A binder at this site had to cope with mixed chemistry: a largely helical surface where flexible lysines and arginines lay close to small polar and nonpolar residues, so that covering one kind of group risked stripping water from another. The target was a PadR family transcriptional regulator from Actinomycetota, and the binder a nanobody, numbered sequentially along its chain. All structures and binding effects here were computed, and none is an experimental finding.

Target sequence: MNERTAQIRKGVVELAVLGLLVGGERYGSEIVDELGGQPALALTAGTVYPLLARLLKAEMISSTWRESPVGPPRKYYELTPRAATPTRRCIRPG

Starting nanobody: EVQLVESGGGVVQPGGSLRLSCVASRITFSNNFLAWYRQTPGNQRDWLATITDDGKTYYADSVKGRFTVSRDNAKNTVYLQMNSLRPEDTALYYCRDEDGGYWGQGTLVTVSS

Predicted complex (target, then binder):
């Protein structure tokens, strides 16, 4: 896989993550499971978590720790107001 | 055919250290995310660490502060330095080329007295 193709693929993955989060917040392993279940993407934690970090740094998403009734607190991710604003769209749900 | 070959596994005592290596043939690592995973019997492979194409590193909480991933693009190699090893770190360790989707065959790490 050449550099251009690898970068395009990672861009598609970032858009898929943003699209998933339009539907509401998710915790990290939930994102991995939902995107890993899509054959065309076939993503793993080793790809998803670095891309989440990139989106956090770009302020397209934010994260919050929330209590869990059945285990340790989980880190939830959600779109920022900037990413969700209709006039500054990076992704819109279909 | 693309091959990823891990090495450096072995038996160490708790508190010890090991350095794993993964060398690729027939592909160039330099533009790819490279990751380490581990697997215990009966479980799926757990993600441990990723080093991105621009050299940034990311870690699972279970190994953060103890494990360090690095790369040497001139040698087409990714490394995992494992310090302060614990019995629960006993597993088969795999490297993965995240962009190509290739896995190595694994190298066994056993942490026991």
């Amino acid at each position: 896989m050449n550099e251009r193709t690898a970068q395009i693929r990672k861009g598609v993955v970032e858009l898929a993550v943003l699209g998933l989060l339009v539907g509401g917040e998710r915790y990290g392993s939930e994102i991995v499971d939902e995107l890993g279940g899509q054959p065309a993407l076939a993503l793993t934690a080793g790809t998803v978590y670095p891309l989440l970090a990139r989106l956090l740094k770009a302020e397209m998403i934010s994260s919050t720790w929330r209590e869990s009734p059945v285990g340790p607190p989980r880190k939830y991710y959600e779109l920022t107001p900037r990413a969700a604003t209709p006039t500054r769209r990076c992704i819109r749900p279909g | 055919e693309v091959q990823l070959v891990e090495s450096g596994g072995g038996v160490v005592q708790p508190g010890g250290s090991l350095r794993l290596s993964c060398v690729a043939s027939r592909i160039t690592f330099s533009n790819n995310f490279l990751a380490w995973y581990r697997q215990t019997p009966g479980n799926q492979r757990d993600w441990l660490a990723t080093i991105t194409d621009d050299g940034k590193t990311y870690y699972a909480d279970s190994v953060k502060g103890r494990f360090t991933v690095s790369r040497d693009n001139a040698k087409n190699t990714v490394y995992l330095q494992m310090n302060s090893l614990r019995p629960e770190d006993t597993a088969l360790y795999y490297c993965r080329d995240e962009d190509g989707g290739y896995w190595g065959q694994g190298t066994l790490v056993t942490v026991s007295s």

In the starting model, CDR1 lay near the target's first helix, CDR2 faced target P50 and R54, and CDR3 reached target R9, K10, T44 and T47. Framework residues helped cover target G46. Each step was compared with the incumbent, the best design up to that point.

The first step, D53->P in CDR2, decreased predicted affinity. The aspartate had formed a hydrogen bond with target Q7 and a salt bridge with target R54. Proline could supply neither and would also constrain the loop. The variant could not be placed reliably on the target, so these remained plausible explanations only.

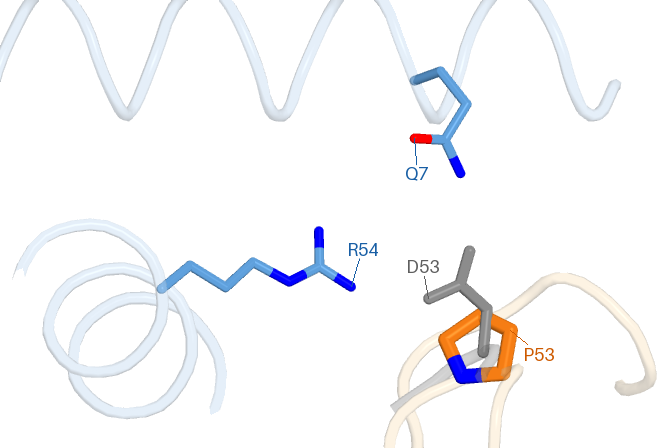
D53->P overlaid on the earlier pose near target Q7 and R54, with the old side chain gray, the new one orange and target residues blue. Throughout, dashed lines are the polar contacts of just the one model drawn; the text goes by what most predictions agree on, which may be fewer bonds.

A35->K, in CDR1, underperformed badly in silico. The alanine had only grazed target G46, and the lysine variant had no dependable binding geometry. A long, charged side chain probably found too little room where the two proteins approached so closely.

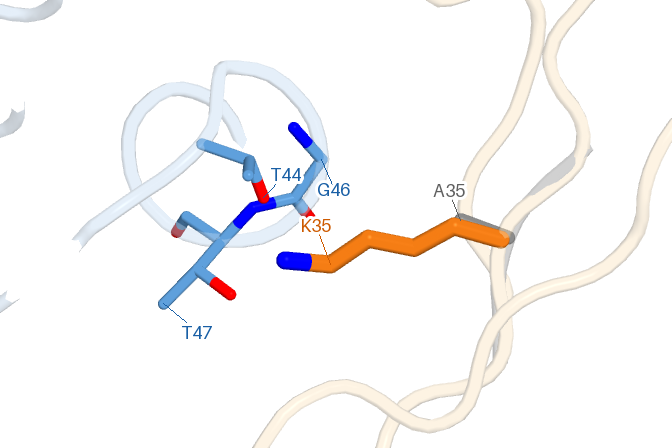
A35->K overlaid on the earlier pose, with target T44, G46 and T47.

With N31->P + N32->E + T50->S, predicted affinity fell sharply. In CDR1, N31 had rested against target E3 and N32 had brushed target A6. In CDR2, T50 had hydrogen-bonded to the backbone of target G46 and leaned on target P50. The variant's placement was uncertain, and the loss could not be assigned to any one edit.

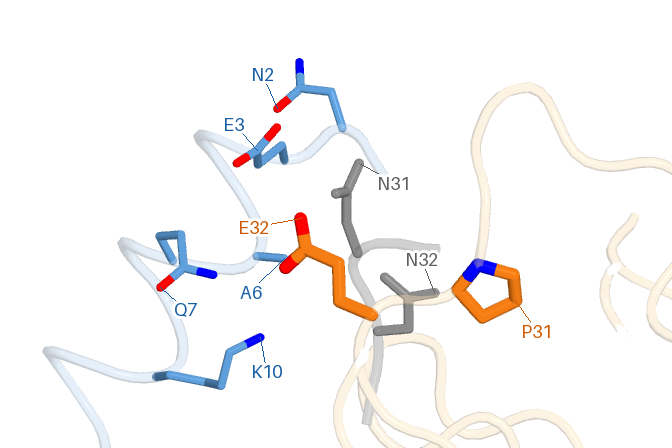
N31->P and N32->E overlaid on the earlier pose, with target N2, E3, A6, Q7 and K10.

Next came Y58->M in CDR2, which underperformed in silico. The tyrosine had covered target P50 and A53. Flexible methionine may have made a less well-defined surface against them, although no trustworthy model of the complex emerged to check this.

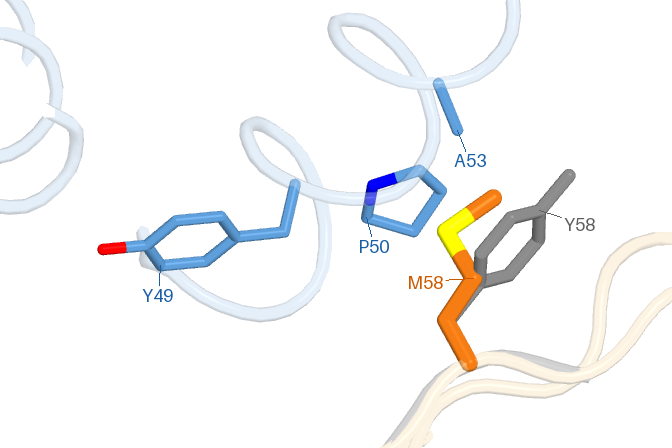
Y58->M overlaid on the earlier pose, with target Y49, P50 and A53.

D99->L, in CDR3, increased predicted affinity and was carried forward. The aspartate had touched target A6 and formed salt bridges with target R9 and K10. Leucine instead lay against K10, while its backbone hydrogen-bonded to R9. Elsewhere, binder D53 picked up a salt bridge to K10, binder F33 reached target T47, and binder T52 met target P50. Lysine has a hydrocarbon stem as well as a charged tip, and the new arrangement may have served both, with leucine providing cover and D53 the countercharge.

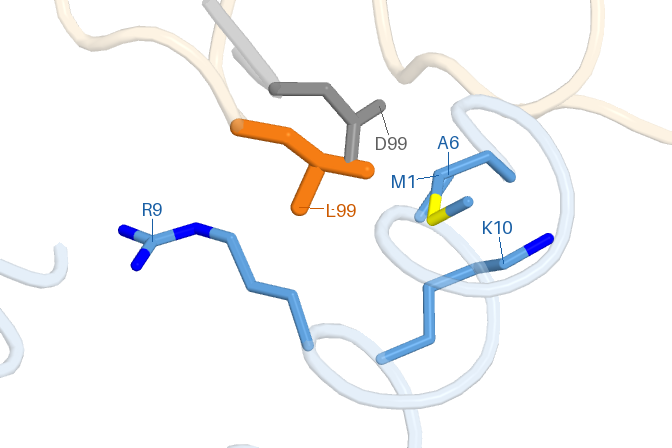
D99->L with target M1, A6, R9 and K10.

For D54->G in CDR2, the result was a large decrease in predicted affinity. Glycine removed a carboxylate that had paired with target R54, and it could also have loosened the turn. Either might explain the drop, since the variant gave no reliable bound structure.

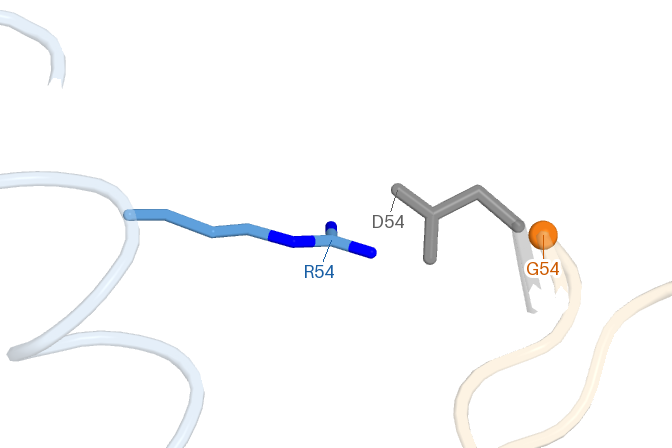
D54->G overlaid on the earlier pose, with target R54.

L99->Y underperformed the incumbent in silico. Tyrosine kept both the backbone hydrogen bond to target R9 and the contact with target K10, and binder T28 even gained a contact with target E3. The contacts therefore did not explain the decrease.

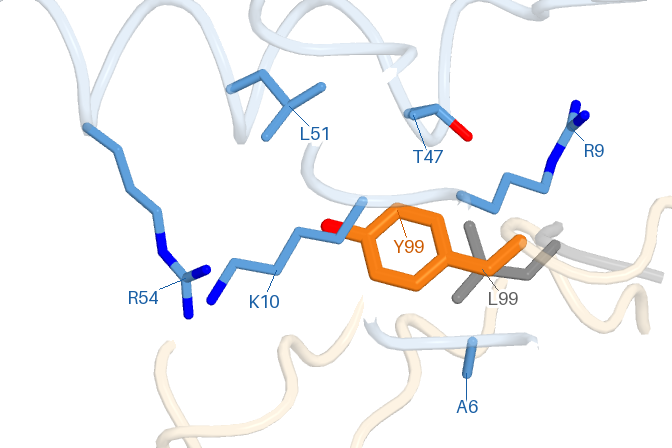
L99->Y with target A6, R9, K10, T47, L51 and R54.

N31->L left predicted affinity essentially unchanged. Like the asparagine, leucine sat against target E3, but it also reached target A6, and its backbone hydrogen-bonded to target K10. The extra contacts brought no clear computed benefit, and the incumbent kept N31.

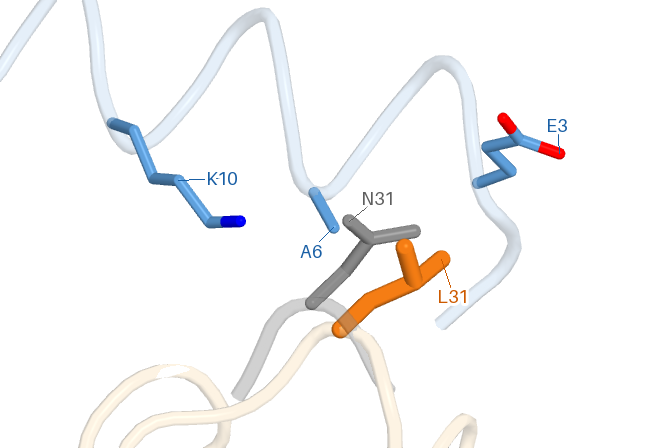
N31->L with target E3, A6 and K10.

The combination N31->L + Y58->V + L99->D underperformed by a wide margin in silico. The nanobody adopted a different pose. Position 31 left target E3 for a backbone hydrogen bond to target K75, and position 58 moved from target P50 and A53 to W65 and P73. D99 abandoned target R9 and K10 to engage Y49, K75 and Y77. Reversing the earlier gain at position 99 may have contributed, but this step did not separate the edits.

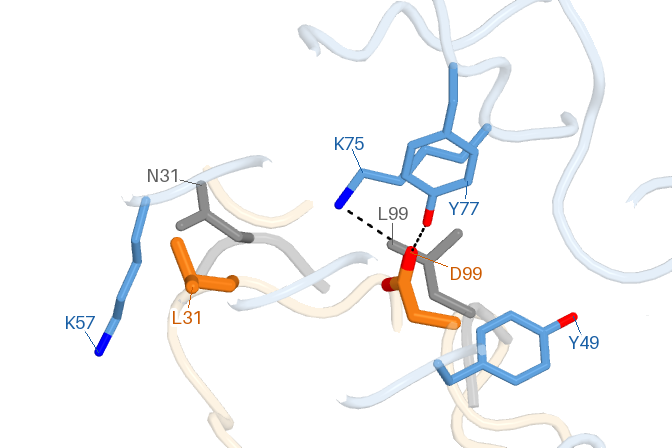
L99->D and N31->L with the old binder laid onto the new pose, near target Y49, K57, K75 and Y77.

T28->I, in CDR1, made no appreciable difference to predicted affinity. Threonine had lacked a persistent partner on the target, whereas isoleucine touched target E3. A nonpolar contact with a charged residue at the rim apparently offered little, and the edit was not kept.

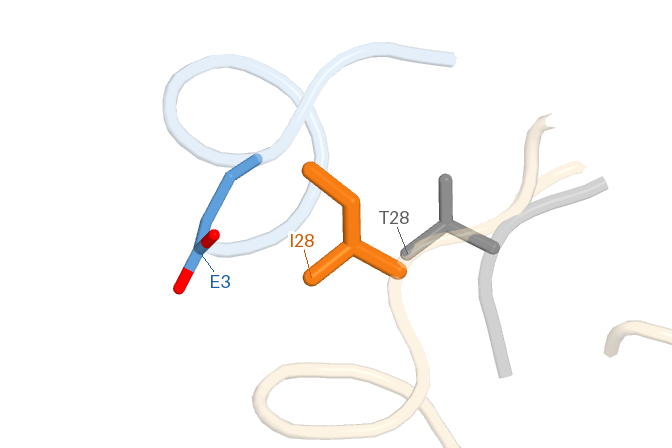
T28->I with target E3.

After F33->Y in CDR1, predicted affinity decreased. Phenylalanine had nestled against target T47, L51 and R54, while tyrosine contacted target K10 instead. Binder T52 lost touch with target P50, and binder D53 and D54 both lost their salt bridges to target R54. The added hydroxyl seemed to suit this pocket poorly, shifting the ring and disturbing CDR2 beside it.

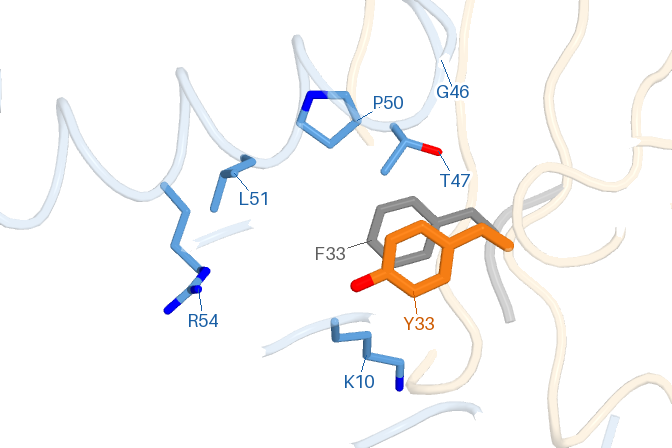
F33->Y with target K10, G46, T47, P50, L51 and R54.

N31->L + T57->P + Y58->V outperformed the incumbent in silico, and all three edits were carried forward. L31 again added target A6 and a backbone hydrogen bond to target K10 to its contact with E3. V58 lay against target Y49 and P50, where tyrosine had covered P50 and A53. Binder P57, like the threonine before it, made no lasting target contact. Binder L99 gained target A6, while F33 lost target T47.

Proline and branched valine might have steadied the end of CDR2, but neither was tested alone, and L31 by itself had been neutral. The comparison with the earlier combination was instructive: L31 and V58 had fared very differently alongside T57 and D99 than they did alongside P57 and L99.

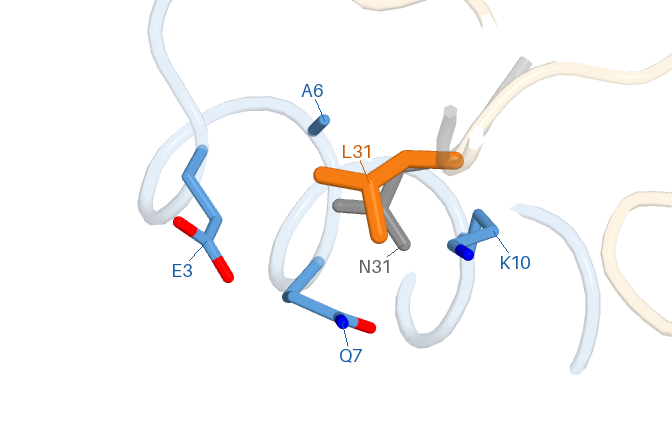
N31->L with target E3, A6, Q7 and K10.

G100->T, in CDR3, lowered predicted affinity. Neither residue held a consistent contact with the target, but neighboring L99 lost its contact with target K10. The effect was probably indirect, as glycine permits backbone shapes that threonine adopts poorly.

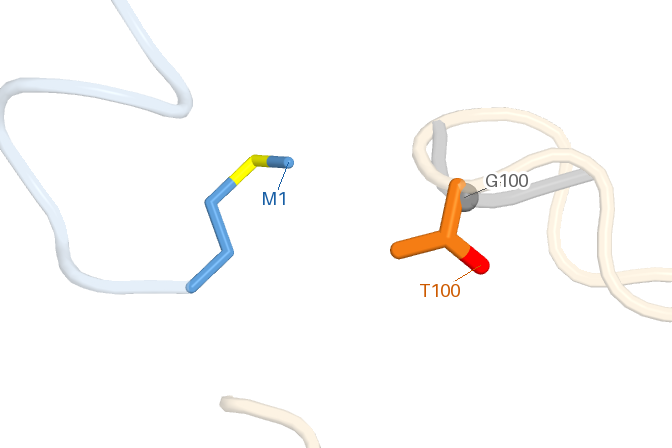
G100->T with target M1.

The CDR1 edit N32->H also underperformed in silico. Asparagine had had no regular partner, while histidine hydrogen-bonded to target E3. Binder T28 gained a backbone hydrogen bond and further contact with E3, but L31 lost its own contact there. The loop seemed to have rearranged around the glutamate, and exposed hydrogen bonds, which compete with water, may not have repaid the cost.

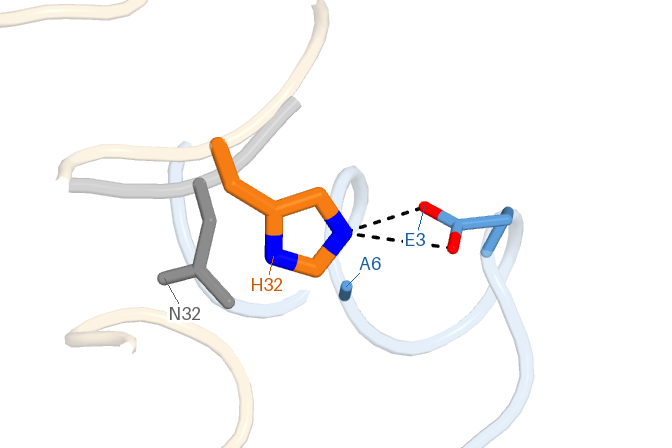
N32->H with target E3 and A6.

D53->N produced a steep decrease in predicted affinity. Aspartate had bridged target K10 and R54, whereas asparagine made only a glancing contact with K10. The losses spread: binder D54 lost its salt bridge to R54, L31 its backbone hydrogen bond to K10, and L99 its contact with target A6. Because asparagine is nearly the same size as aspartate, this pointed to the negative charge as the important feature, consistent with the earlier proline result.

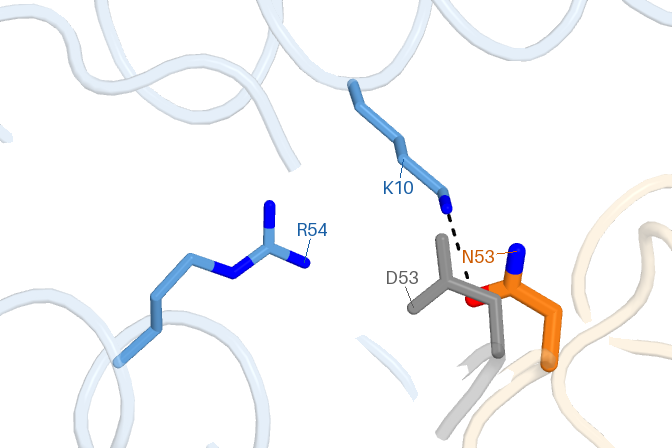
D53->N with target K10 and R54.

T28->I, tried on the current incumbent, increased predicted affinity and was kept. Here threonine had only skimmed target M1, N2 and E3, and isoleucine settled against N2, although binder L99 lost its contact with target K10. The same edit had been neutral before L31, P57 and V58 arrived. Those changes may have positioned CDR1 to make better use of a larger nonpolar side chain.

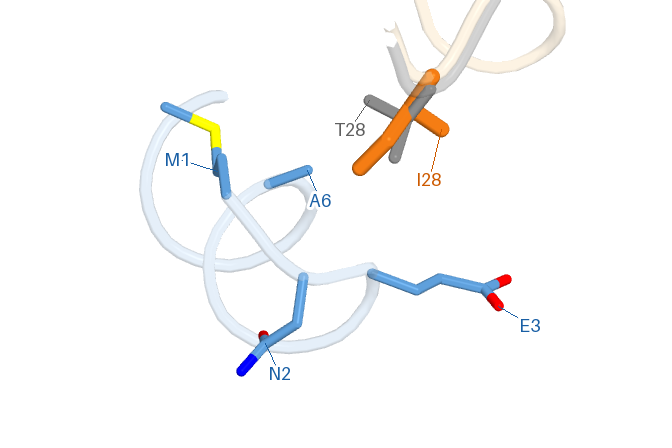
T28->I with target M1, N2, E3 and A6.

With F33->M + E98->L + L99->D, the design fell far below the incumbent in silico. F33 had fitted against target P50, L51 and R54. In CDR3, E98 had hydrogen-bonded to target T44 and T47, including the T47 backbone, and L99 had covered target M1, A6 and R9. The variant bound in a different modelled pose, with M33 on target W65, L98 just reaching P73, and D99 engaging K75 and Y77. Several features of the interface had been removed together, so their separate costs stayed unknown.

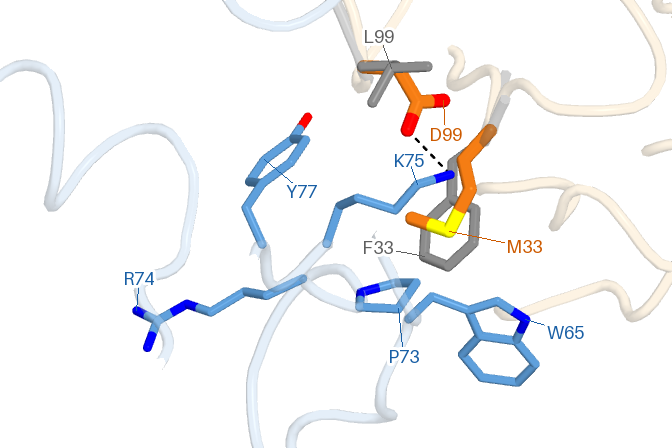
L99->D and F33->M with the old binder laid onto the new pose, near target W65, P73, R74, K75 and Y77.

The best design overall carried T28->I + N31->L + T57->P + Y58->V + D99->L. It far outperformed the starting nanobody in silico, and its interface was modelled with confidence.

Final nanobody: EVQLVESGGGVVQPGGSLRLSCVASRIIFSLNFLAWYRQTPGNQRDWLATITDDGKPVYADSVKGRFTVSRDNAKNTVYLQMNSLRPEDTALYYCRDELGGYWGQGTLVTVSS

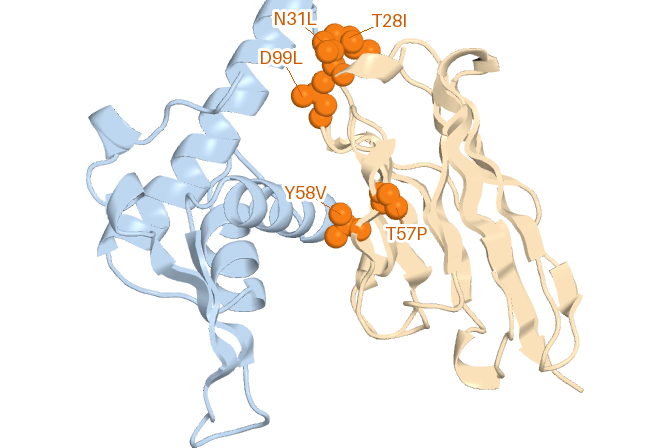
The final complex, with the target pale blue, the binder pale orange and side chains that differ from the start shown as orange spheres.

Taken together, the predictions favored acidic residues at binder positions 53 and 54, with D53 between target K10 and R54, and D54 also paired with R54. Beside them, they favored phenylalanine at 33 against target P50, L51 and R54. Along the target's first helix, leucine at 99 was preferred over aspartate or tyrosine, and isoleucine at 28 helped in the later background. L31, P57 and V58 were supported as a group.

Around target T44 to P50, the final model retained hydrogen bonds from binder Y37, T50, R96 and E98, with nonpolar cover from W47, though none of these was tested individually. The predictions favored keeping alanine at 35 and glycine at 100. They argued against neutralizing 53 or 54, adding a hydroxyl at 33, placing lysine at 35, or using histidine at 32 or methionine at 58. Additional hydrogen bonds or salt bridges did not by themselves mean higher predicted affinity.